Designing a minibinder against a bacterial DUF5615 domain-containing protein

Target sequence: MKFWIDAQLPPLLAEWLFAQFNVEAFSLRALGLHDAADAVIFQAAQQQGVVLISKDSDFVELLSRYGPPPQLIWVTCGNVTNRQLQTVFDKTFAESLELLSAGQAMVEIG

Starting binder, 91 residues: SKRRRRKIRKARRKFKKKYKKVKKEVKSKKDKRILRAIRRRFNRKVKLLKRVKIGEPFVRVMPPALFEIKSPALLGLLRLDLKLSQEVNDN

Co-folded model of the target and the binder:
């Protein structure tokens, strides 16, 4: 299971997720997609069958319109520091992985 | 928080108004099922947000019925559900 992290989230989240959960994660900046339109990112993620991690409800709308793949983690916990975000993921990411592995198309972390 | 509950109350009124309008436009069995799923998801989110303390993280899923929505009216209604999550947590 591979994760792509939207530019609105800290790029260090990718390294942190690997360290804490042993998952393969890349920032959109590292993939050269950070300036692409949401539809382009969605299509690329669809082709690769990855899980997008994003705060942007536009990806929820795209997923609602076209269905999976890709899968989505939608982050709605608001304006938080990097440390606060890590604390949220520390409490929620394991459950999110279980749900995604069971076939859920989208998980909201709030 | 009184601010959070005021935002929820405002969002419920807006959703109810749009729901009534969209209900008149929905014709197919599939779209009626999607309409009910959107209403159920919104109502469950309201209950969750009334109970969740600030700083307590939660995990939610989207029901399978809410994928491959073709109707712009139904997408517009879903958008109000998505907006509630972002508006309430924005402070």
């Amino acid at each position: 299971m591979k994760f792509w992290i939207d530019a609105q989230l800290p790029p260090l989240l990718a390294e942190w997720l690997f360290a804490q959960f042993n998952v393969e994660a890349f920032s959109l900046r590292a993939l050269g997609l950070h300036d692409a339109a949401d539809a382009v990112i969605f299509q690329a993620a669809q082709q690769q069958g990855v899980v997008l991690i994003s705060k942007d409800s536009d990806f929820v709308e795209l997923l609602s319109r076209y269905g999976p793949p890709p899968q989505l983690i939608w982050v709605t916990c608001g304006n938080v520091t990097n440390r606060q975000l890590q604390t949220v993921f520390d409490k929620t990411f394991a459950e999110s992985l279980e749900l995604l592995s069971a076939g859920q198309a989208m998980v909201e972390i709030g | 928080s009184k601010r959070r509950r005021r935002k929820i109350r405002k969002a419920r009124r807006k959703f109810k108004k749009k729901y009534k309008k969209v209900k008149k436009e929905v014709k197919s069995k599939k779209d009626k099922r999607i309409l009910r799923a959107i209403r159920r998801r919104f109502n469950r989110k309201v209950k969750l947000l009334k109970r969740v303390k600030i700083g307590e993280p939660f995990v939610r899923v989207m029901p399978p019925a809410l994928f491959e929505i073709k109707s712009p009216a139904l997408l517009g209604l879903l958008r109000l559900d998505l907006k509630l999550s972002q508006e309430v947590n924005d402070n």

The site combines a target strand, running from Met106 to Gly110, with neighbouring helices and the surface around Trp74 and Thr76. The binder lays its own strand alongside the target's, follows it with a loop that passes target Ser64, and rests its third helix against target Trp74. Its second helix supplies salt bridges to target Glu108. All structures and binding outcomes here are computed, not measured.

Each variant is made from the best design so far, called the incumbent, and compared with it. Changes always refer to binder residues.

1. Binder Ser85, in the third helix, packs against target Trp74 and Thr76 and hydrogen bonds to Glu108. Is S85L bad news for binding? Prediction: no, it is neutral, and the incumbent stays. Leucine makes no lasting contact, but new interactions elsewhere, including a salt bridge from binder Lys83 to target Asp58, may compensate.

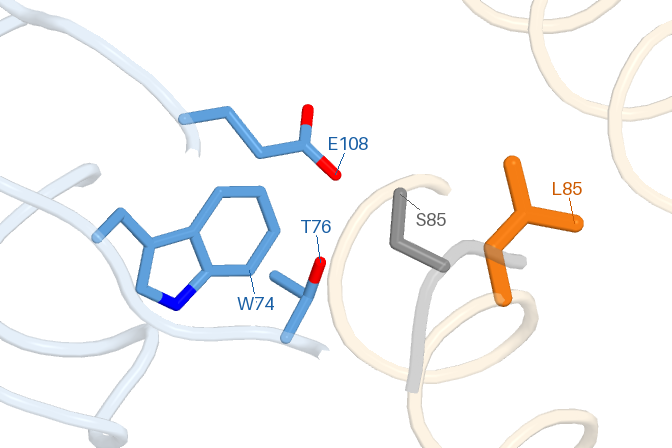
S85L beside target Trp74, Thr76 and Glu108, with the old side chain gray, the new one orange and target residues blue. Only one of the repeated predictions is pictured each time, with dashes for its possible hydrogen bonds; the text follows the consensus of the predictions, so the two can differ.

2. Binder Val59, in the strand, rests on target Thr92 and Glu95, while binder Ile69, in the loop, shares a backbone hydrogen bond with target Ser64. What would you anticipate from V59N/I69Y? Prediction: a large decline in binding, so neither change is kept. The binder can no longer be placed reliably on the target. A polar amide may suit the valine's packing site poorly, though the bulky tyrosine could also be responsible.

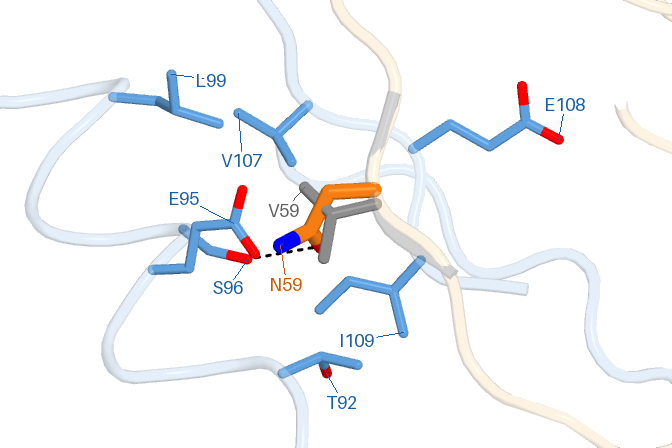
V59N among target Thr92, Glu95, Leu99 and Val107.

3. Binder Glu68, in the loop, bonds to the backbone of target Ser64, and binder Leu75, in the third helix, grazes target Ser64 and Arg65. How would you rate E68D/L75W for binding? Prediction: neutral, most likely, and the incumbent stands. Tryptophan settles against target Glu61 and Ser64, but the loop loses backbone bonds to that serine, so gains and losses may cancel.

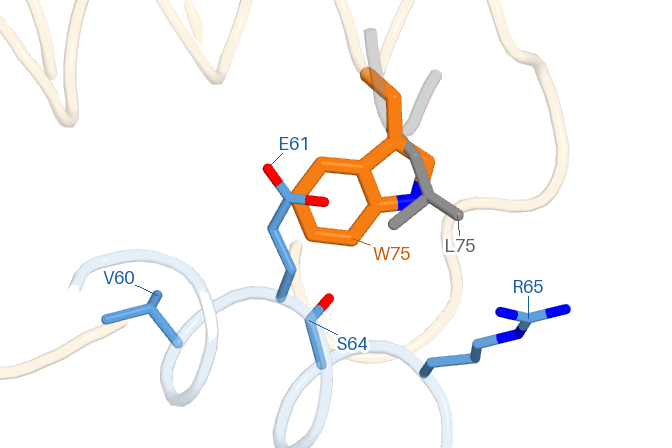
L75W with target Val60, Glu61, Ser64 and Arg65.

4. Binder Arg60, in the strand, meets target Glu108 through packing, a salt bridge and a backbone hydrogen bond. Binder Glu68 bonds to the backbone of target Ser64. Does R60L/E68G give better affinity than the incumbent has? Prediction: yes, and this variant becomes the incumbent. Both positions keep their backbone bonds, and although the salt bridge and some hydrogen bonds elsewhere go, binder Met62 gains a backbone bond to target Met106. Longer strand pairing may explain the gain, which cannot be assigned to either change alone.

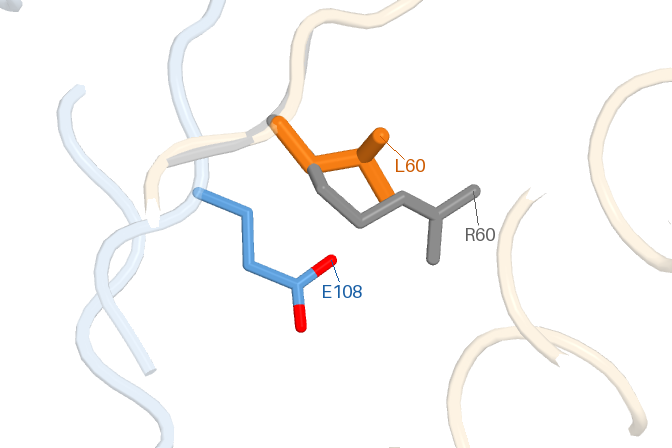
R60L beside target Glu108.

5. Binder Val59 packs from the strand onto the target helix carrying Thr92 and Glu95. What is V59A likely to do to binding? Prediction: likely diminish it, so valine stays. Alanine only brushes the surrounding target residues, and binder Pro57 loses its contact with target Thr92. A methyl group seems too small to fill this space.

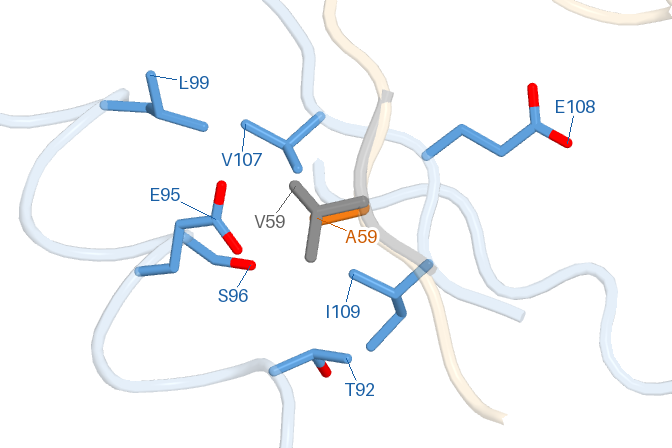
V59A among target Thr92, Glu95, Ser96, Val107 and Ile109.

6. Binder Phe58, in the strand, lies against target Glu108 and Gly110 and bonds to the latter's backbone. Is F58Y bad news for binding? Prediction: no, binding rises, and the change is carried forward. Tyrosine keeps those contacts and adds a hydrogen bond to target Glu108, while binder Asn89 gains one to target Thr76. The hydroxyl probably helps by giving the carboxylate a partner without sacrificing ring packing.

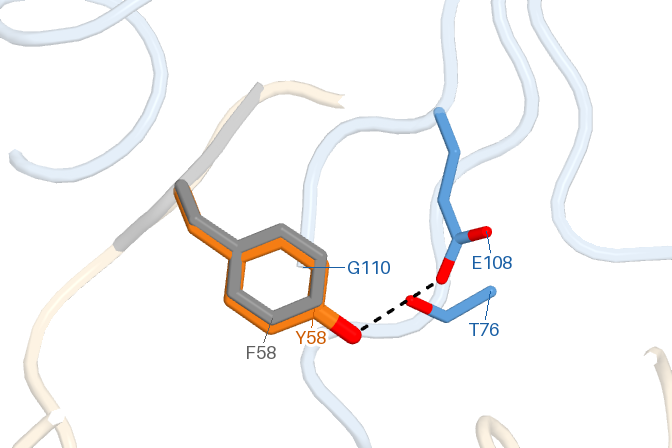
F58Y with target Thr76, Glu108 and Gly110.

7. Binder Asp90, in the C-terminal tail, has no persistent contact with the target. If you try D90N, what outcome would you anticipate? Prediction: essentially no change in binding, so the incumbent remains. Asparagine only skims target Gly78 and Asn79, which suggests that the charge here matters little.

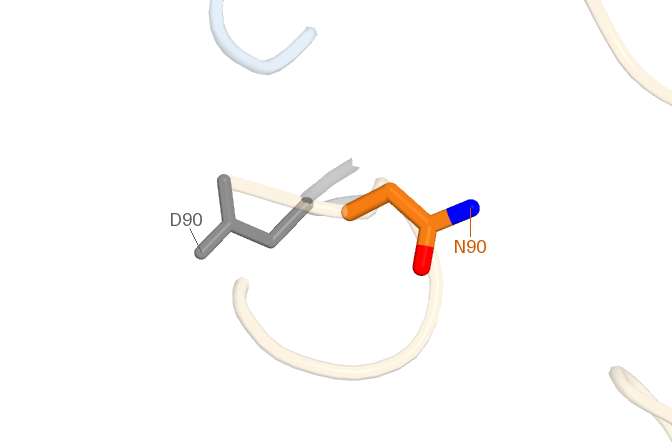
D90N, with no target residue near enough to be drawn.

8. Binder Val61, in the strand, contacts target Leu99 and Gln104. How does V61L rate for binding? Prediction: most likely neutral, and it is not adopted. Leucine keeps the contact with target Gln104 but loses Leu99, so the longer side chain apparently fits no better.

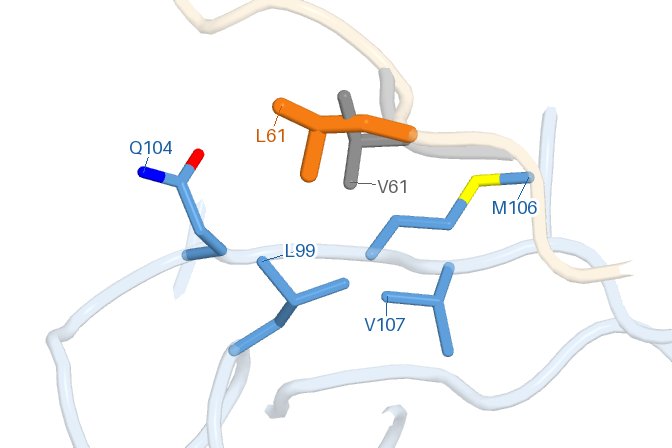
V61L with target Leu99, Gln104, Met106 and Val107.

9. Binder Tyr58 packs against target Glu108 and Gly110 and hydrogen bonds to both. Does Y58Q improve on the incumbent's affinity? Prediction: no, affinity is far poorer, and tyrosine stays. Glutamine retains only the backbone bond to target Gly110. A flexible polar side chain seems unable to replace the broad, flat surface of a ring.

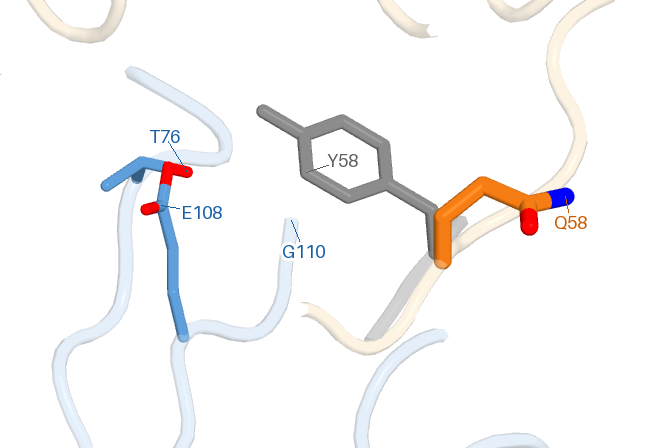
Y58Q with target Thr76, Glu108 and Gly110.

10. Asn91, the binder's last residue, lightly touches target Asn79. What is N91T likely to do to binding? Prediction: likely nothing, and the incumbent holds. Threonine finds no regular partner, and there is probably little to lose at this chain end.

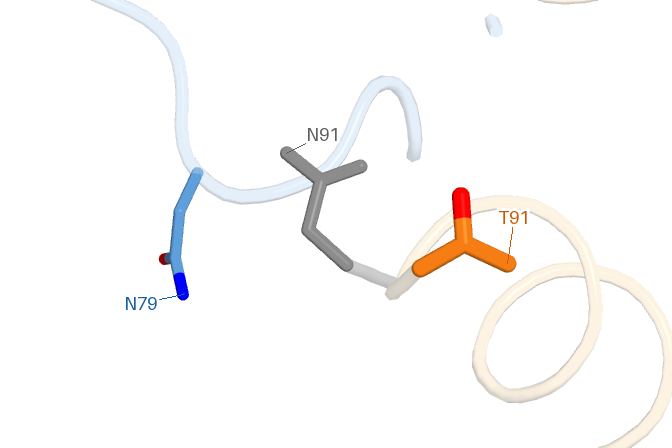
N91T near target Asn79.

11. Binder Ile69, in the loop, holds target Ser64 through a backbone hydrogen bond. Is I69V bad news for binding? Prediction: no, it is neutral news, and isoleucine stays. Valine preserves the bond and adds some packing on the same serine. A contact made through the backbone plausibly tolerates a similar, smaller side chain.

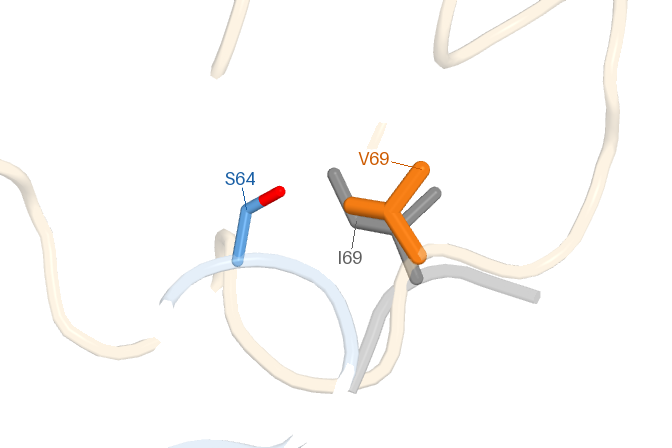
I69V beside target Ser64.

12. In the binder's second helix, Arg41 forms a salt bridge with target Glu108, while binder Arg51 has no settled target contact. What would you expect from R41F/R51K? Prediction: an improvement in binding, and both changes join the incumbent. Neither new residue engages the target consistently, so their own contacts do not explain the result. The effect may be indirect, since binder Met62, Phe67 and Leu75 gain packing on target Val60, Met106 and Ser64, respectively.

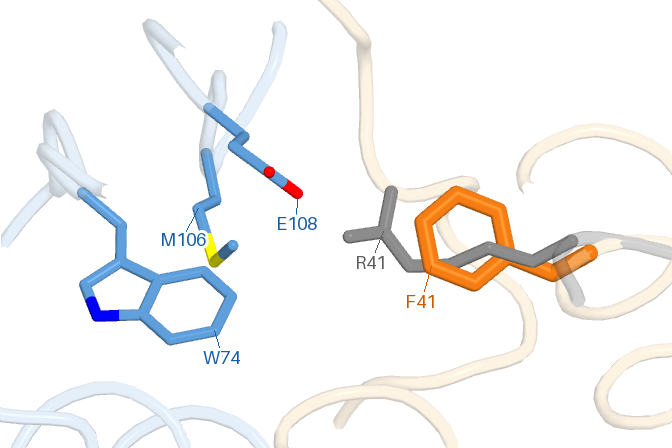
R41F with target Trp74, Met106 and Glu108.

13. Binder Tyr58 packs and hydrogen bonds at target Glu108 and Gly110, and binder Leu82, in the third helix, sits on target Val60 and Trp74. How would you rate Y58F/L82Q for binding? Prediction: neutral, most likely, so neither change is kept. Phenylalanine loses the hydrogen bond to target Glu108 but retains the packing, and glutamine touches the same residues as leucine. The ring appears to matter more than its hydroxyl, although the paired change could mask a cost.

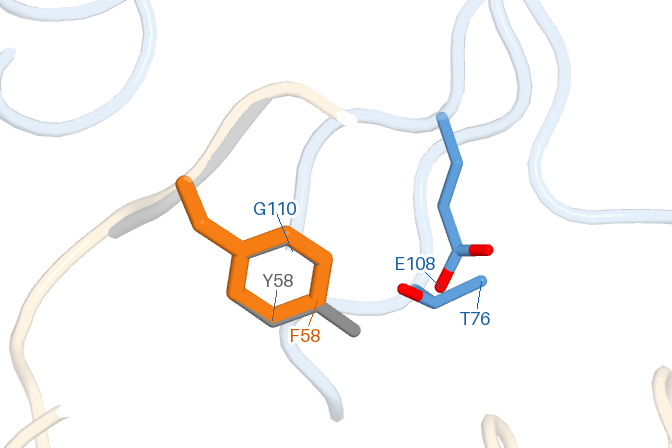
Y58F with target Thr76, Glu108 and Gly110.

14. Binder Phe67, in the loop, covers target Leu63, Pro68, Ala105 and Met106, while binder Leu82 meets target Val60 and Trp74. Does F67L/L82F give better affinity than the incumbent has? Prediction: no, about equal affinity, and the incumbent stays. Binder Leu67 keeps that patch except for target Met106, and binder Phe82 adds target Glu61. Both sites seem to accept another hydrophobic shape, unless the effects offset each other.

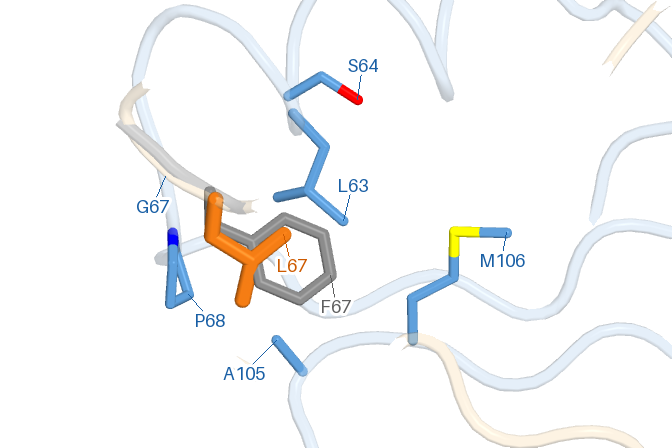
F67L with target Leu63, Pro68, Ala105 and Met106.

15. Binder Tyr58 lies over target Glu108 and Gly110, with hydrogen bonds to each. What is Y58N likely to do to binding? Prediction: likely diminish it greatly, so the change is dropped. Asparagine still packs and bonds at target Gly110 but loses hold of Glu108. As with glutamine, the missing ring is the probable cause.

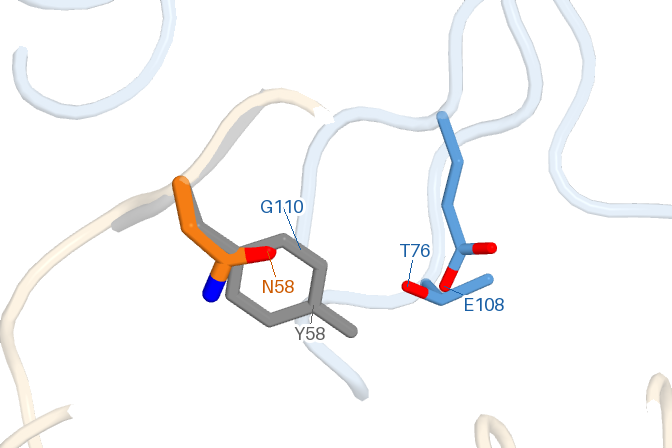
Y58N with target Thr76, Glu108 and Gly110.

16. Binder Pro57, just before the strand, nestles against target Val88, Lys91 and Thr92. Binder Asn89, in the third helix, packs and hydrogen bonds at target Thr76. Is P57E/N89T bad news for binding? Prediction: yes, binding suffers badly, and the incumbent stands. Glutamate keeps the packing and adds a salt bridge to target Lys91, but threonine hardly reaches target Thr76, and binder Val59 and Ser85 lose packing contacts. The cost may come from losing the asparagine's bonds, the proline's rigidity or both.

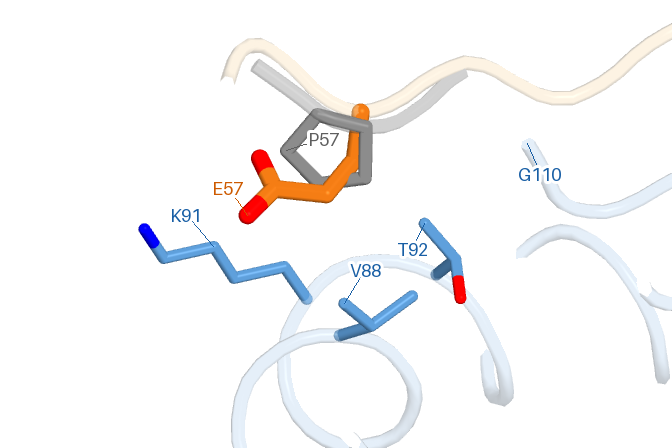
P57E with target Val88, Lys91, Thr92 and Gly110.

The best design overall is variant 12, which carries R41F/R51K/F58Y/R60L/E68G. It is predicted to bind far better than the starting design, and its interface is modelled with confidence.

Final binder: SKRRRRKIRKARRKFKKKYKKVKKEVKSKKDKRILRAIRRFFNRKVKLLKKVKIGEPYVLVMPPALFGIKSPALLGLLRLDLKLSQEVNDN

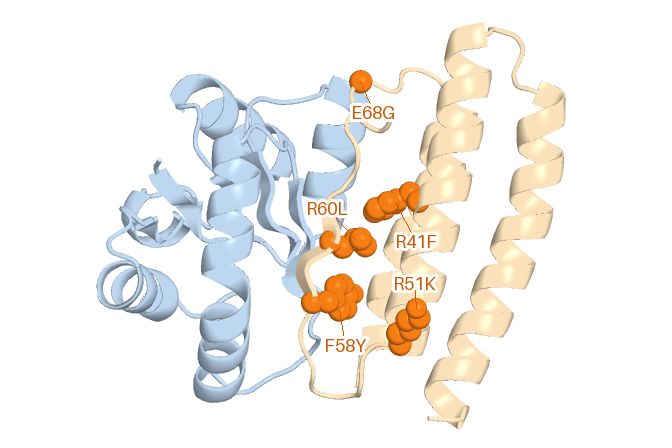
The final complex, with the target pale blue, the binder pale orange and side chains that differ from the start as orange spheres.

Against this target, the predictions favor a binder strand whose backbone pairs with target Gly110, Glu108 and Met106, through binder positions 58, 60 and 62. Position 58 needs an aromatic ring, with tyrosine preferred when compared directly with phenylalanine. Position 59 favors the hydrophobic bulk of valine, while 61 accepts valine or leucine. Binder Lys45 keeps a salt bridge to target Glu108, but the arginines at 41 and 60 appear dispensable.

Around the strand, the favored design sets a hydrophobic residue at binder position 67 against target Leu63 and Pro68, and holds target Ser64 through the backbone at 68 and 69. Its third helix covers target Trp74, with binder Arg79 pairing with target Glu61 and binder Asn89 bonding to target Thr76. Binder positions 75, 82, 85, 90 and 91 tolerate the changes tried, without predicted gain.

The predictions argue against an amide in place of the ring at binder position 58 and against shrinking Val59. They also disfavor the pairs V59N/I69Y and P57E/N89T, so keeping both Pro57 and Asn89 in the binder is the safer choice.